# Reading a nanobody interface with a DUF968 protein

The target is a DUF968 domain-containing protein from Pseudomonadota.

Target sequence: MTRAEKDYLGRVAAIGCVLCKRLGYGETPAEIHHVREGQGMAQRAENWLAVPLCPEHHRGKTGIHGNRMALKQVKADEVDLLAWTIEELNS

Starting nanobody sequence: EVQVVESGGGLVQPGGSLRLSCAASGFTLTGAYDHMAWYRQAPGNQHERVAIILSQGRTSYPDSVKGRFTISRDNAKNTGYLQMNSLKSEDTAVYYCARVEFDDDTGEVELYWGQGTQVTVSS

Here is the predicted structure of the unmutated complex.
């Protein structure tokens, strides 16, 4: 992992959980989830496709690896999470 | 220096269609990912993202436009498009194209915006 990749992931994690923000839960500590982009090469988890999610929204029952109910509450998919992350980094 | 220019806006009746174009130039590729998005802003409102396409083609749309708007890109022409069908009065706004550029030397992410193109849906 390059220095630029490490710096990017640090900035992403510092945002806090983007899904908690949209749900109105305020600032929550986040871990990194990697978005899968399309067929072929997108099966690799790329550090540039990182989104910050709290443990519940990442690995918990309502999270992206669970039943995705938290995503459904805000009418979002995984690409929306990435879009929100990029918007936060550039705000 | 990256420059983004939108075109294709205009006046159209409800139920009509428009195709917006987003031409980009001066791009210096330094990272692995180059995404495009369309935003719109009506007077007194915040910017709303209406489409995004990732570098390898994955797309997303909010419910307000899903099924009516289609984002696409032509990498050979360095141009993105927004096909807007079944237009409604609430689609009236200035539409902005944003190009996301990632600097893999610094880890910085930049959004480059154009000046916008007006879309008016009125009887």
């Amino acid at each position: 992992m390059t220095r630029a990749e490490k710096d990017y992931l640090g900035r992403v994690a510092a945002i806090g959980c983007v899904l908690c923000k949209r749900l109105g839960y305020g600032e929550t500590p986040a871990e990194i989830h990697h978005v899968r982009e399309g067929q072929g090469m997108a099966q690799r988890a790329e550090n540039w496709l990182a989104v910050p999610l709290c443990p519940e929204h990442h690995r918990g029952k309502t999270g992206i690896h669970g039943n995705r109910m938290a995503l459904k509450q805000v009418k979002a998919d995984e690409v929306d999470l990435l879009a929100w992350t990029i918007e936060e980094l550039n705000s | 220096e990256v420059q983004v220019v939108e075109s294709g806006g205009g006046l159209v009746q409800p139920g009509g269609s428009l195709r917006l174009s987003c031409a980009a130039s001066g791009f210096t590729l330094t990272g692995a990912y180059d995404h495009m998005a369309w935003y719109r802003q009506a007077p007194g409102n915040q910017h709303e993202r209406v489409a995004i396409i990732l570098s390898q083609g994955r797309t997303s749309y909010p419910d307000s436009v899903k099924g009516r708007f289609t984002i696409s890109r032509d990498n050979a022409k360095n141009t993105g498009y927004l096909q807007m069908n079944s237009l409604k009065s609430e689609d009236t706004a200035v539409y902005y194209c944003a190009r996301v550029e990632f600097d893999d030397d610094t880890g910085e992410v930049e959004l480059y915006w154009g000046q916008g193109t007006q879309v008016t849906v009125s009887s």

Every structure and binding outcome here is a computational prediction, and none comes from an assay.

## CDR2 beside the target's aspartates

Binder S60 hydrogen-bonds to target D77 and D80 and rests against V79. How would you classify the predicted effect of S60->N on affinity: enhancing, neutral or detrimental?

Result: Strongly detrimental. The candidate cannot be placed reliably on the target. Asparagine is polar too, but probably too long to reproduce serine's hydrogen bonds.

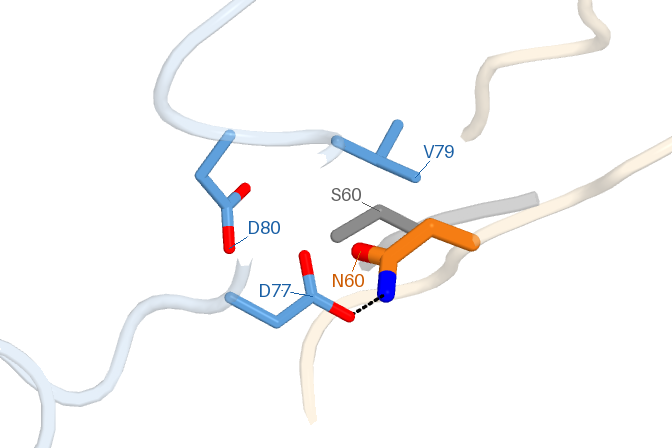
S60->N beside target D77, V79 and D80, with the old side chain gray, the new one orange and target residues blue. Only one of the repeated predictions is pictured each time, with dashes for its possible hydrogen bonds; a bond that most other predictions lack is treated as absent in the text.

## CDR3 along the target surface

Binder D104 lies against target W48. If we make D104->P, do we lose affinity?

Result: No, we are predicted to gain it, and the substitution is kept. Proline only grazes target A4 and W48, and binder T106 loses its backbone hydrogen bond to target R11. Removing a charge beside the tryptophan may outweigh that loss.

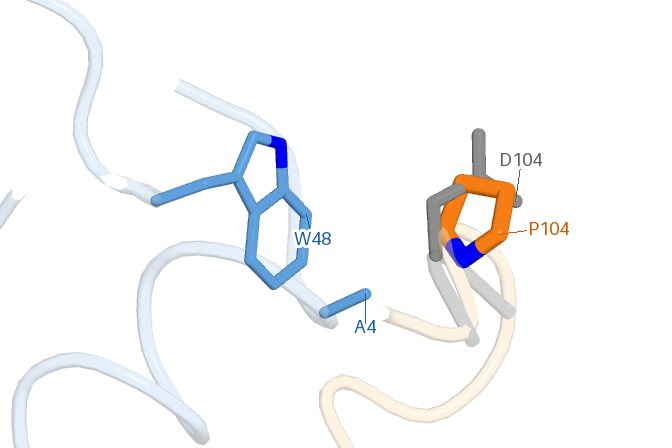
D104->P near target A4 and W48.

Binder V100 packs against target I86. May I ask whether V100->I is bad news for binding?

Result: No, the prediction is very good news, and this becomes the best design so far. Isoleucine still meets target I86, and its extra carbon probably fills the space better. Binder S55 also gains a hydrogen bond to target E37.

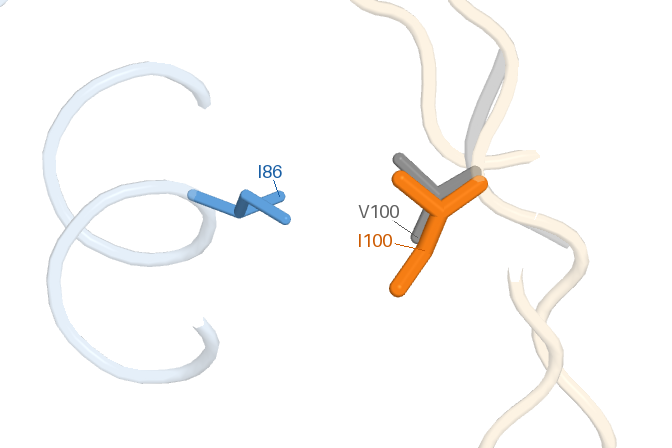
V100->I beside target I86.

Binder P104 now sits against target W48. If you tried the reversal P104->D, what would you anticipate for binding?

Result: A predicted decline, so proline stays. Aspartate skims target A4 and W48, and binder T106 regains its backbone hydrogen bond to target R11. That bond apparently cannot pay for having aspartate here.

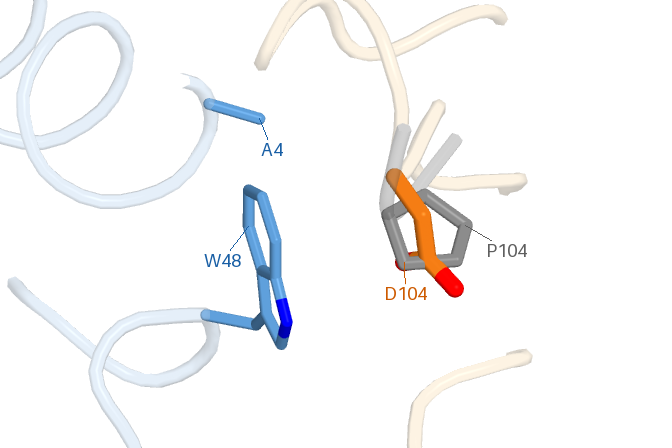
P104->D near target A4 and W48.

Binder G107 makes a backbone hydrogen bond to target R11. In which direction does G107->S shift affinity?

Result: Sharply downward, by prediction. Serine touches target A4 and Y8, but the bond to R11 disappears. Binder H35 gains contact with target W48, and binder D105 pairs with target R44. Meanwhile, binder Y33 leaves target W48, and binder F102 leaves target Y8 and I86. Adding a side chain seems to rearrange the loop.

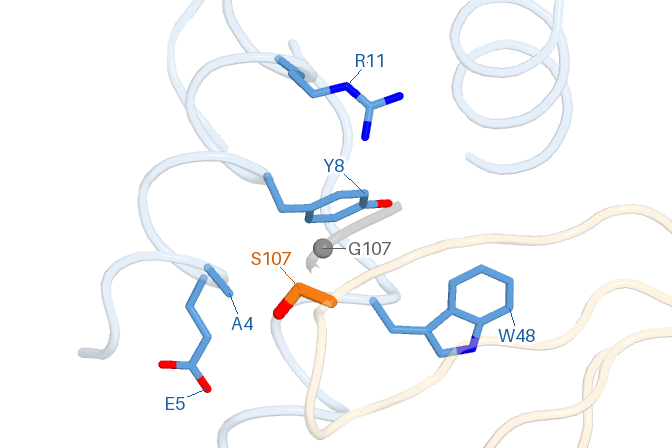
G107->S with target A4, E5, Y8, R11 and W48.

## CDR2 around target V79

Binder L54 nestles against target E37, V79 and L82. Is L54->H enhancing, neutral or detrimental?

Result: Strongly detrimental to modelled affinity, with no dependable binding arrangement. A flat, polar ring probably suits the target's valine and leucine poorly.

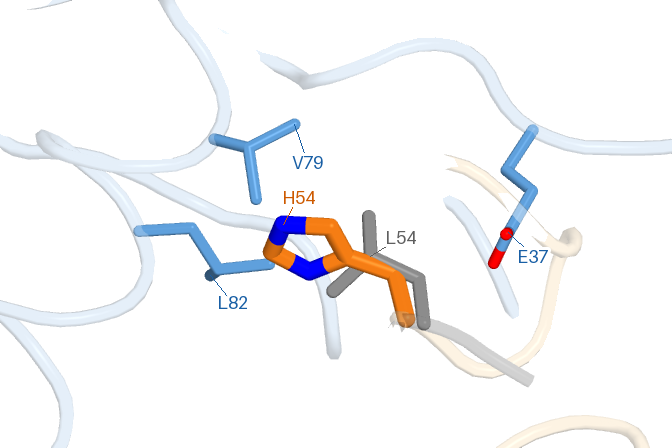
L54->H laid onto the earlier design's pose, with target E37, V79 and L82.

Return to binder S60, which bonds to target D77 and D80 and touches V79. Does S60->G cost us affinity?

Result: Yes, predicted affinity falls steeply. Glycine merely brushes target V79, and the hydrogen bonds vanish. Being small is apparently not enough without the hydroxyl.

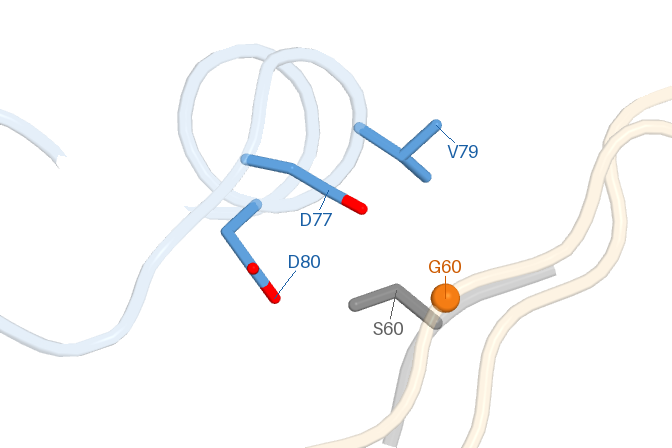
S60->G with target D77, V79 and D80.

Consider binder L54 again, against target E37, V79 and L82. Would you say L54->V is bad news for binding?

Result: Yes, the prediction is very bad news. Valine hardly reaches those same residues. It is hydrophobic but shorter, which suggests that this position needs reach as well as nonpolar character.

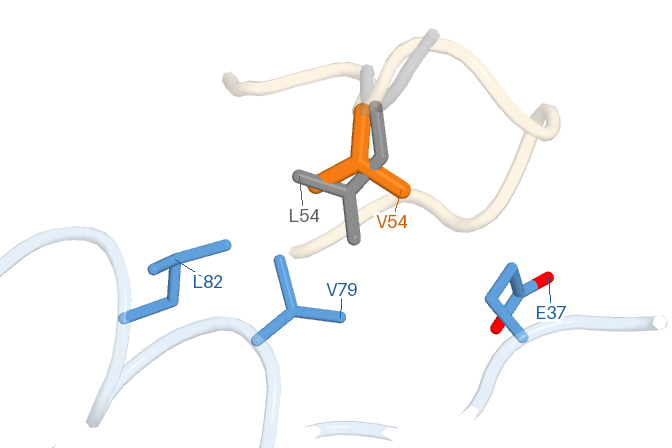
L54->V with target E37, V79 and L82.

## CDR1 and CDR3 around target W48

In the best design so far, which carries P104 and I100, binder Y33 leans on target W48. What would you expect from Y33->P?

Result: An improvement in predicted binding, and it is carried forward. Proline keeps the contact with target W48, and binder A32 joins in. Proline's restricted backbone may shape CDR1 to fit the tryptophan.

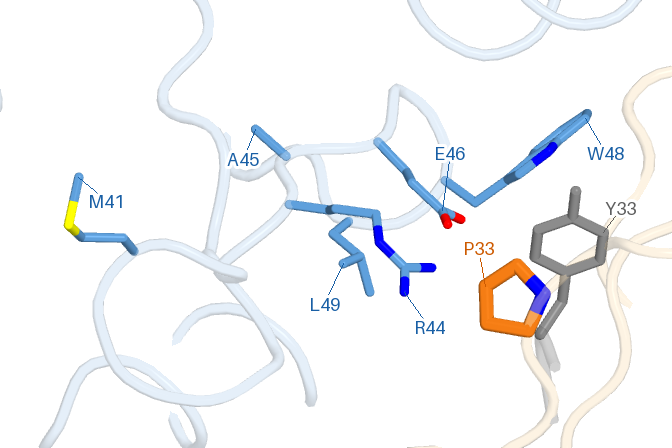
Y33->P with target M41, R44, A45, E46, W48 and L49.

Binder F102 spans target Y8, W48 and I86. Which way does F102->L move affinity?

Result: Downward; affinity is predicted to drop. Leucine retains target Y8 and W48 but misses I86, and binder S55 loses its backbone hydrogen bond to target E37. The larger aromatic ring probably bridges this hydrophobic patch better.

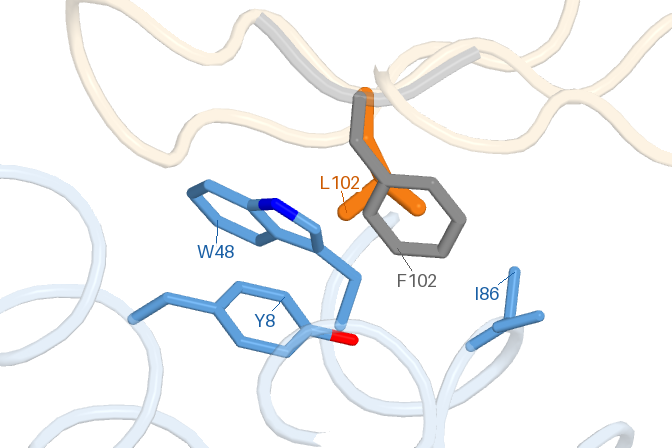
F102->L with target Y8, W48 and I86.

Binder G107 still holds target R11 through a backbone hydrogen bond. Would you class G107->F as enhancing, neutral or detrimental?

Result: Detrimental to predicted affinity. Phenylalanine contacts target A4, E5, Y8, N47 and W48, and binder D63 reaches target K75, but the backbone bond to R11 is lost again. The new packing may partly compensate, since serine's decline is larger.

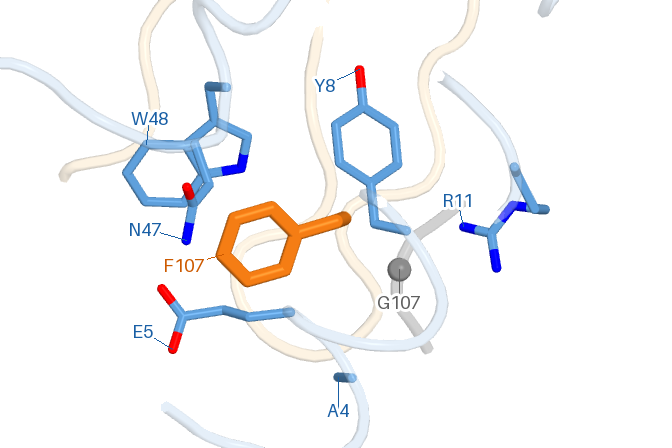
G107->F with target A4, E5, Y8, R11, N47 and W48.

## CDR2 along the target helix

Binder I52 rests on target A83. If we make I52->L, do we give up affinity?

Result: Yes, computed affinity falls. Leucine still touches target A83, but binder R49 loses its salt bridge to target D80. Binder S60 gains packing against target D80 while losing its hydrogen bond to D77. Moving the side chain's branch point seems to disturb these polar neighbours.

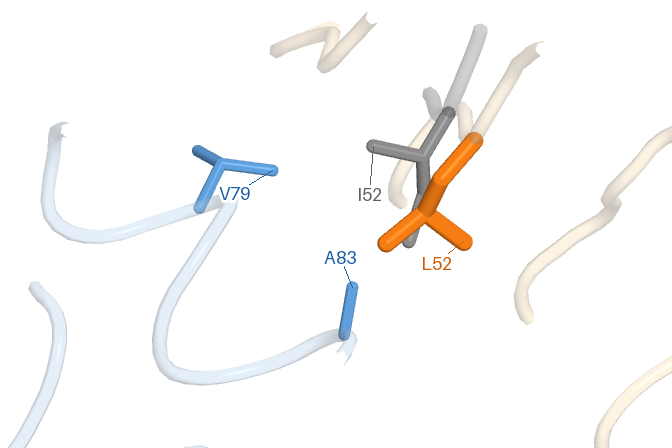
I52->L with target V79 and A83.

Binder S60 remains bonded to target D77 and D80, alongside V79. May I ask whether S60->L is bad news?

Result: Yes, very bad news for predicted binding, and no trustworthy placement emerges. Leucine cannot hydrogen-bond through its side chain and probably crowds the target's aspartates.

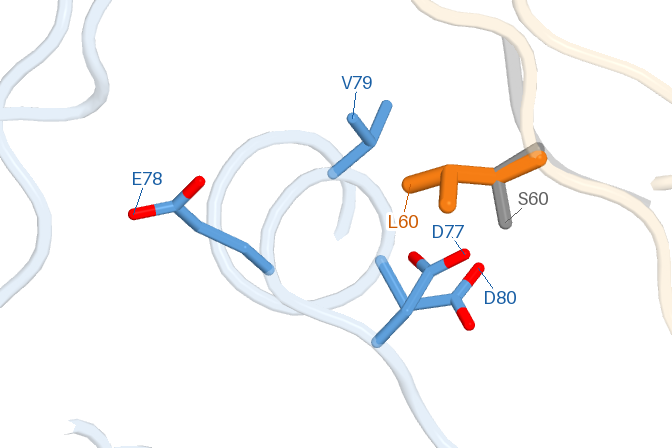
S60->L laid onto the earlier design's pose, with target D77, E78, V79 and D80.

## CDR3 near target R11, W48 and N90

Binder E108 forms a salt bridge with target R11. If you tried E108->R, what outcome would you anticipate?

Result: Essentially no change in predicted binding, so glutamate stays. Arginine lies against target R11, bringing like charges together. Packing may offset the repulsion, or the salt bridge may contribute little; the contacts do not settle it.

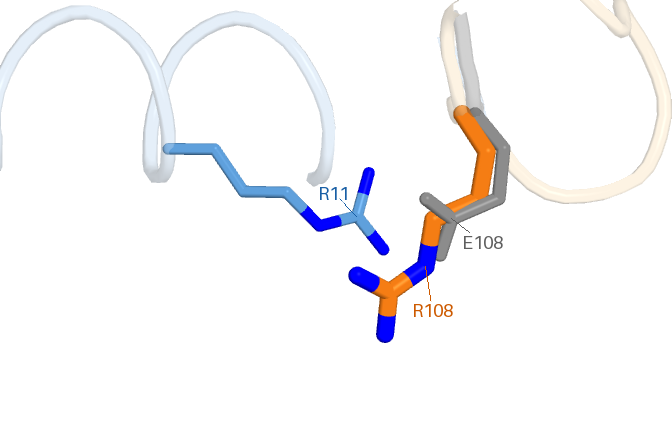
E108->R beside target R11.

In the best design so far, binder P104 lightly touches target A4 and W48. Can you predict how P104->V shifts affinity?

Result: In neither direction; modelled affinity is about the same, and proline stays. Valine settles against target W48. This suggests that the earlier gain owes more to replacing aspartate with something nonpolar than to proline's rigidity.

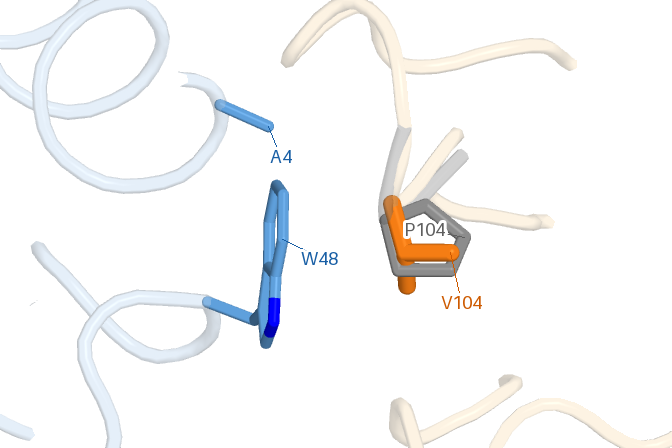
P104->V near target A4 and W48.

Binder L111 touches target N90. Is the effect of L111->F enhancing, neutral or detrimental?

Result: Neutral in the prediction, so the candidate is not kept. Phenylalanine reaches target I86 and E87 as well as N90, and binder D63 forms a salt bridge with target K75. Why these additions bring no clear benefit is not evident from the contacts.

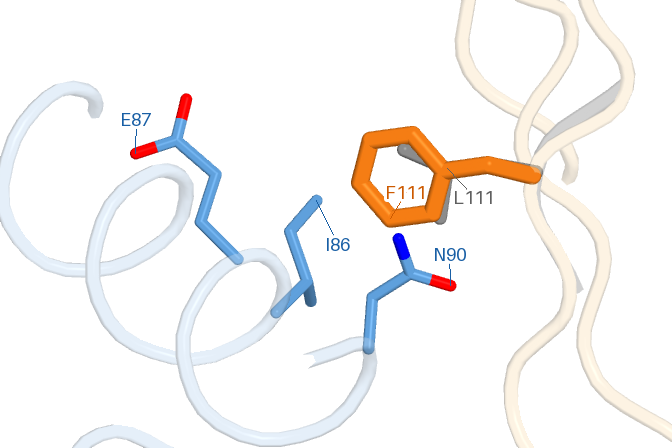
L111->F with target I86, E87 and N90.

## The whole interface

The best design overall carries Y33->P, V100->I and D104->P. Its interface is confidently modelled, and it is predicted to bind far better than the start.

Final sequence: EVQVVESGGGLVQPGGSLRLSCAASGFTLTGAPDHMAWYRQAPGNQHERVAIILSQGRTSYPDSVKGRFTISRDNAKNTGYLQMNSLKSEDTAVYYCARIEFDPDTGEVELYWGQGTQVTVSS

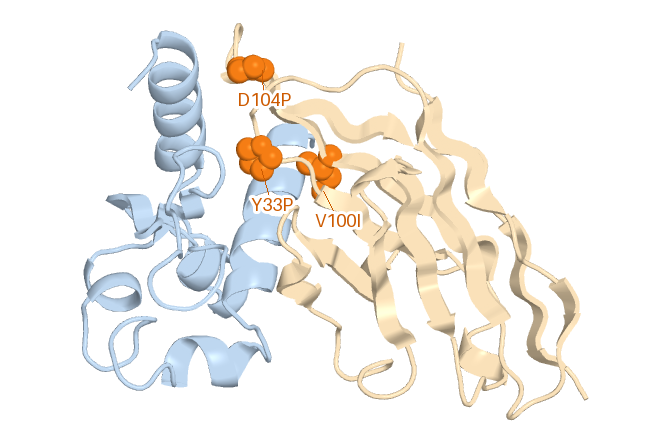
The final complex, with the target pale blue, the binder pale orange and side chains that differ from the start as orange spheres.

What does this target want from a binder? Along its acidic stretch from D77 to E87, the predictions favor a precise fit: serine's small hydroxyl at binder position 60, leucine's nonpolar reach at 54 and isoleucine's branching at 52. Binder Y39, R49 and R58 add polar contacts there, while binder S55 and Q56 hold target E37, though none of these is varied.

Around target Y8, W48 and I86, the predictions favor hydrophobic binder side chains: isoleucine at 100, phenylalanine at 102, proline at 33, and proline or valine at 104. They also favor glycine at 107, with its backbone bond to target R11. Binder positions 108 and 111 tolerate the substitutions tried.

On these predictions, avoid aspartate at binder 104, a smaller side chain at 102, a shorter or polar one at 54, and replacing I52, S60 or G107, even when the replacement touches more of the target.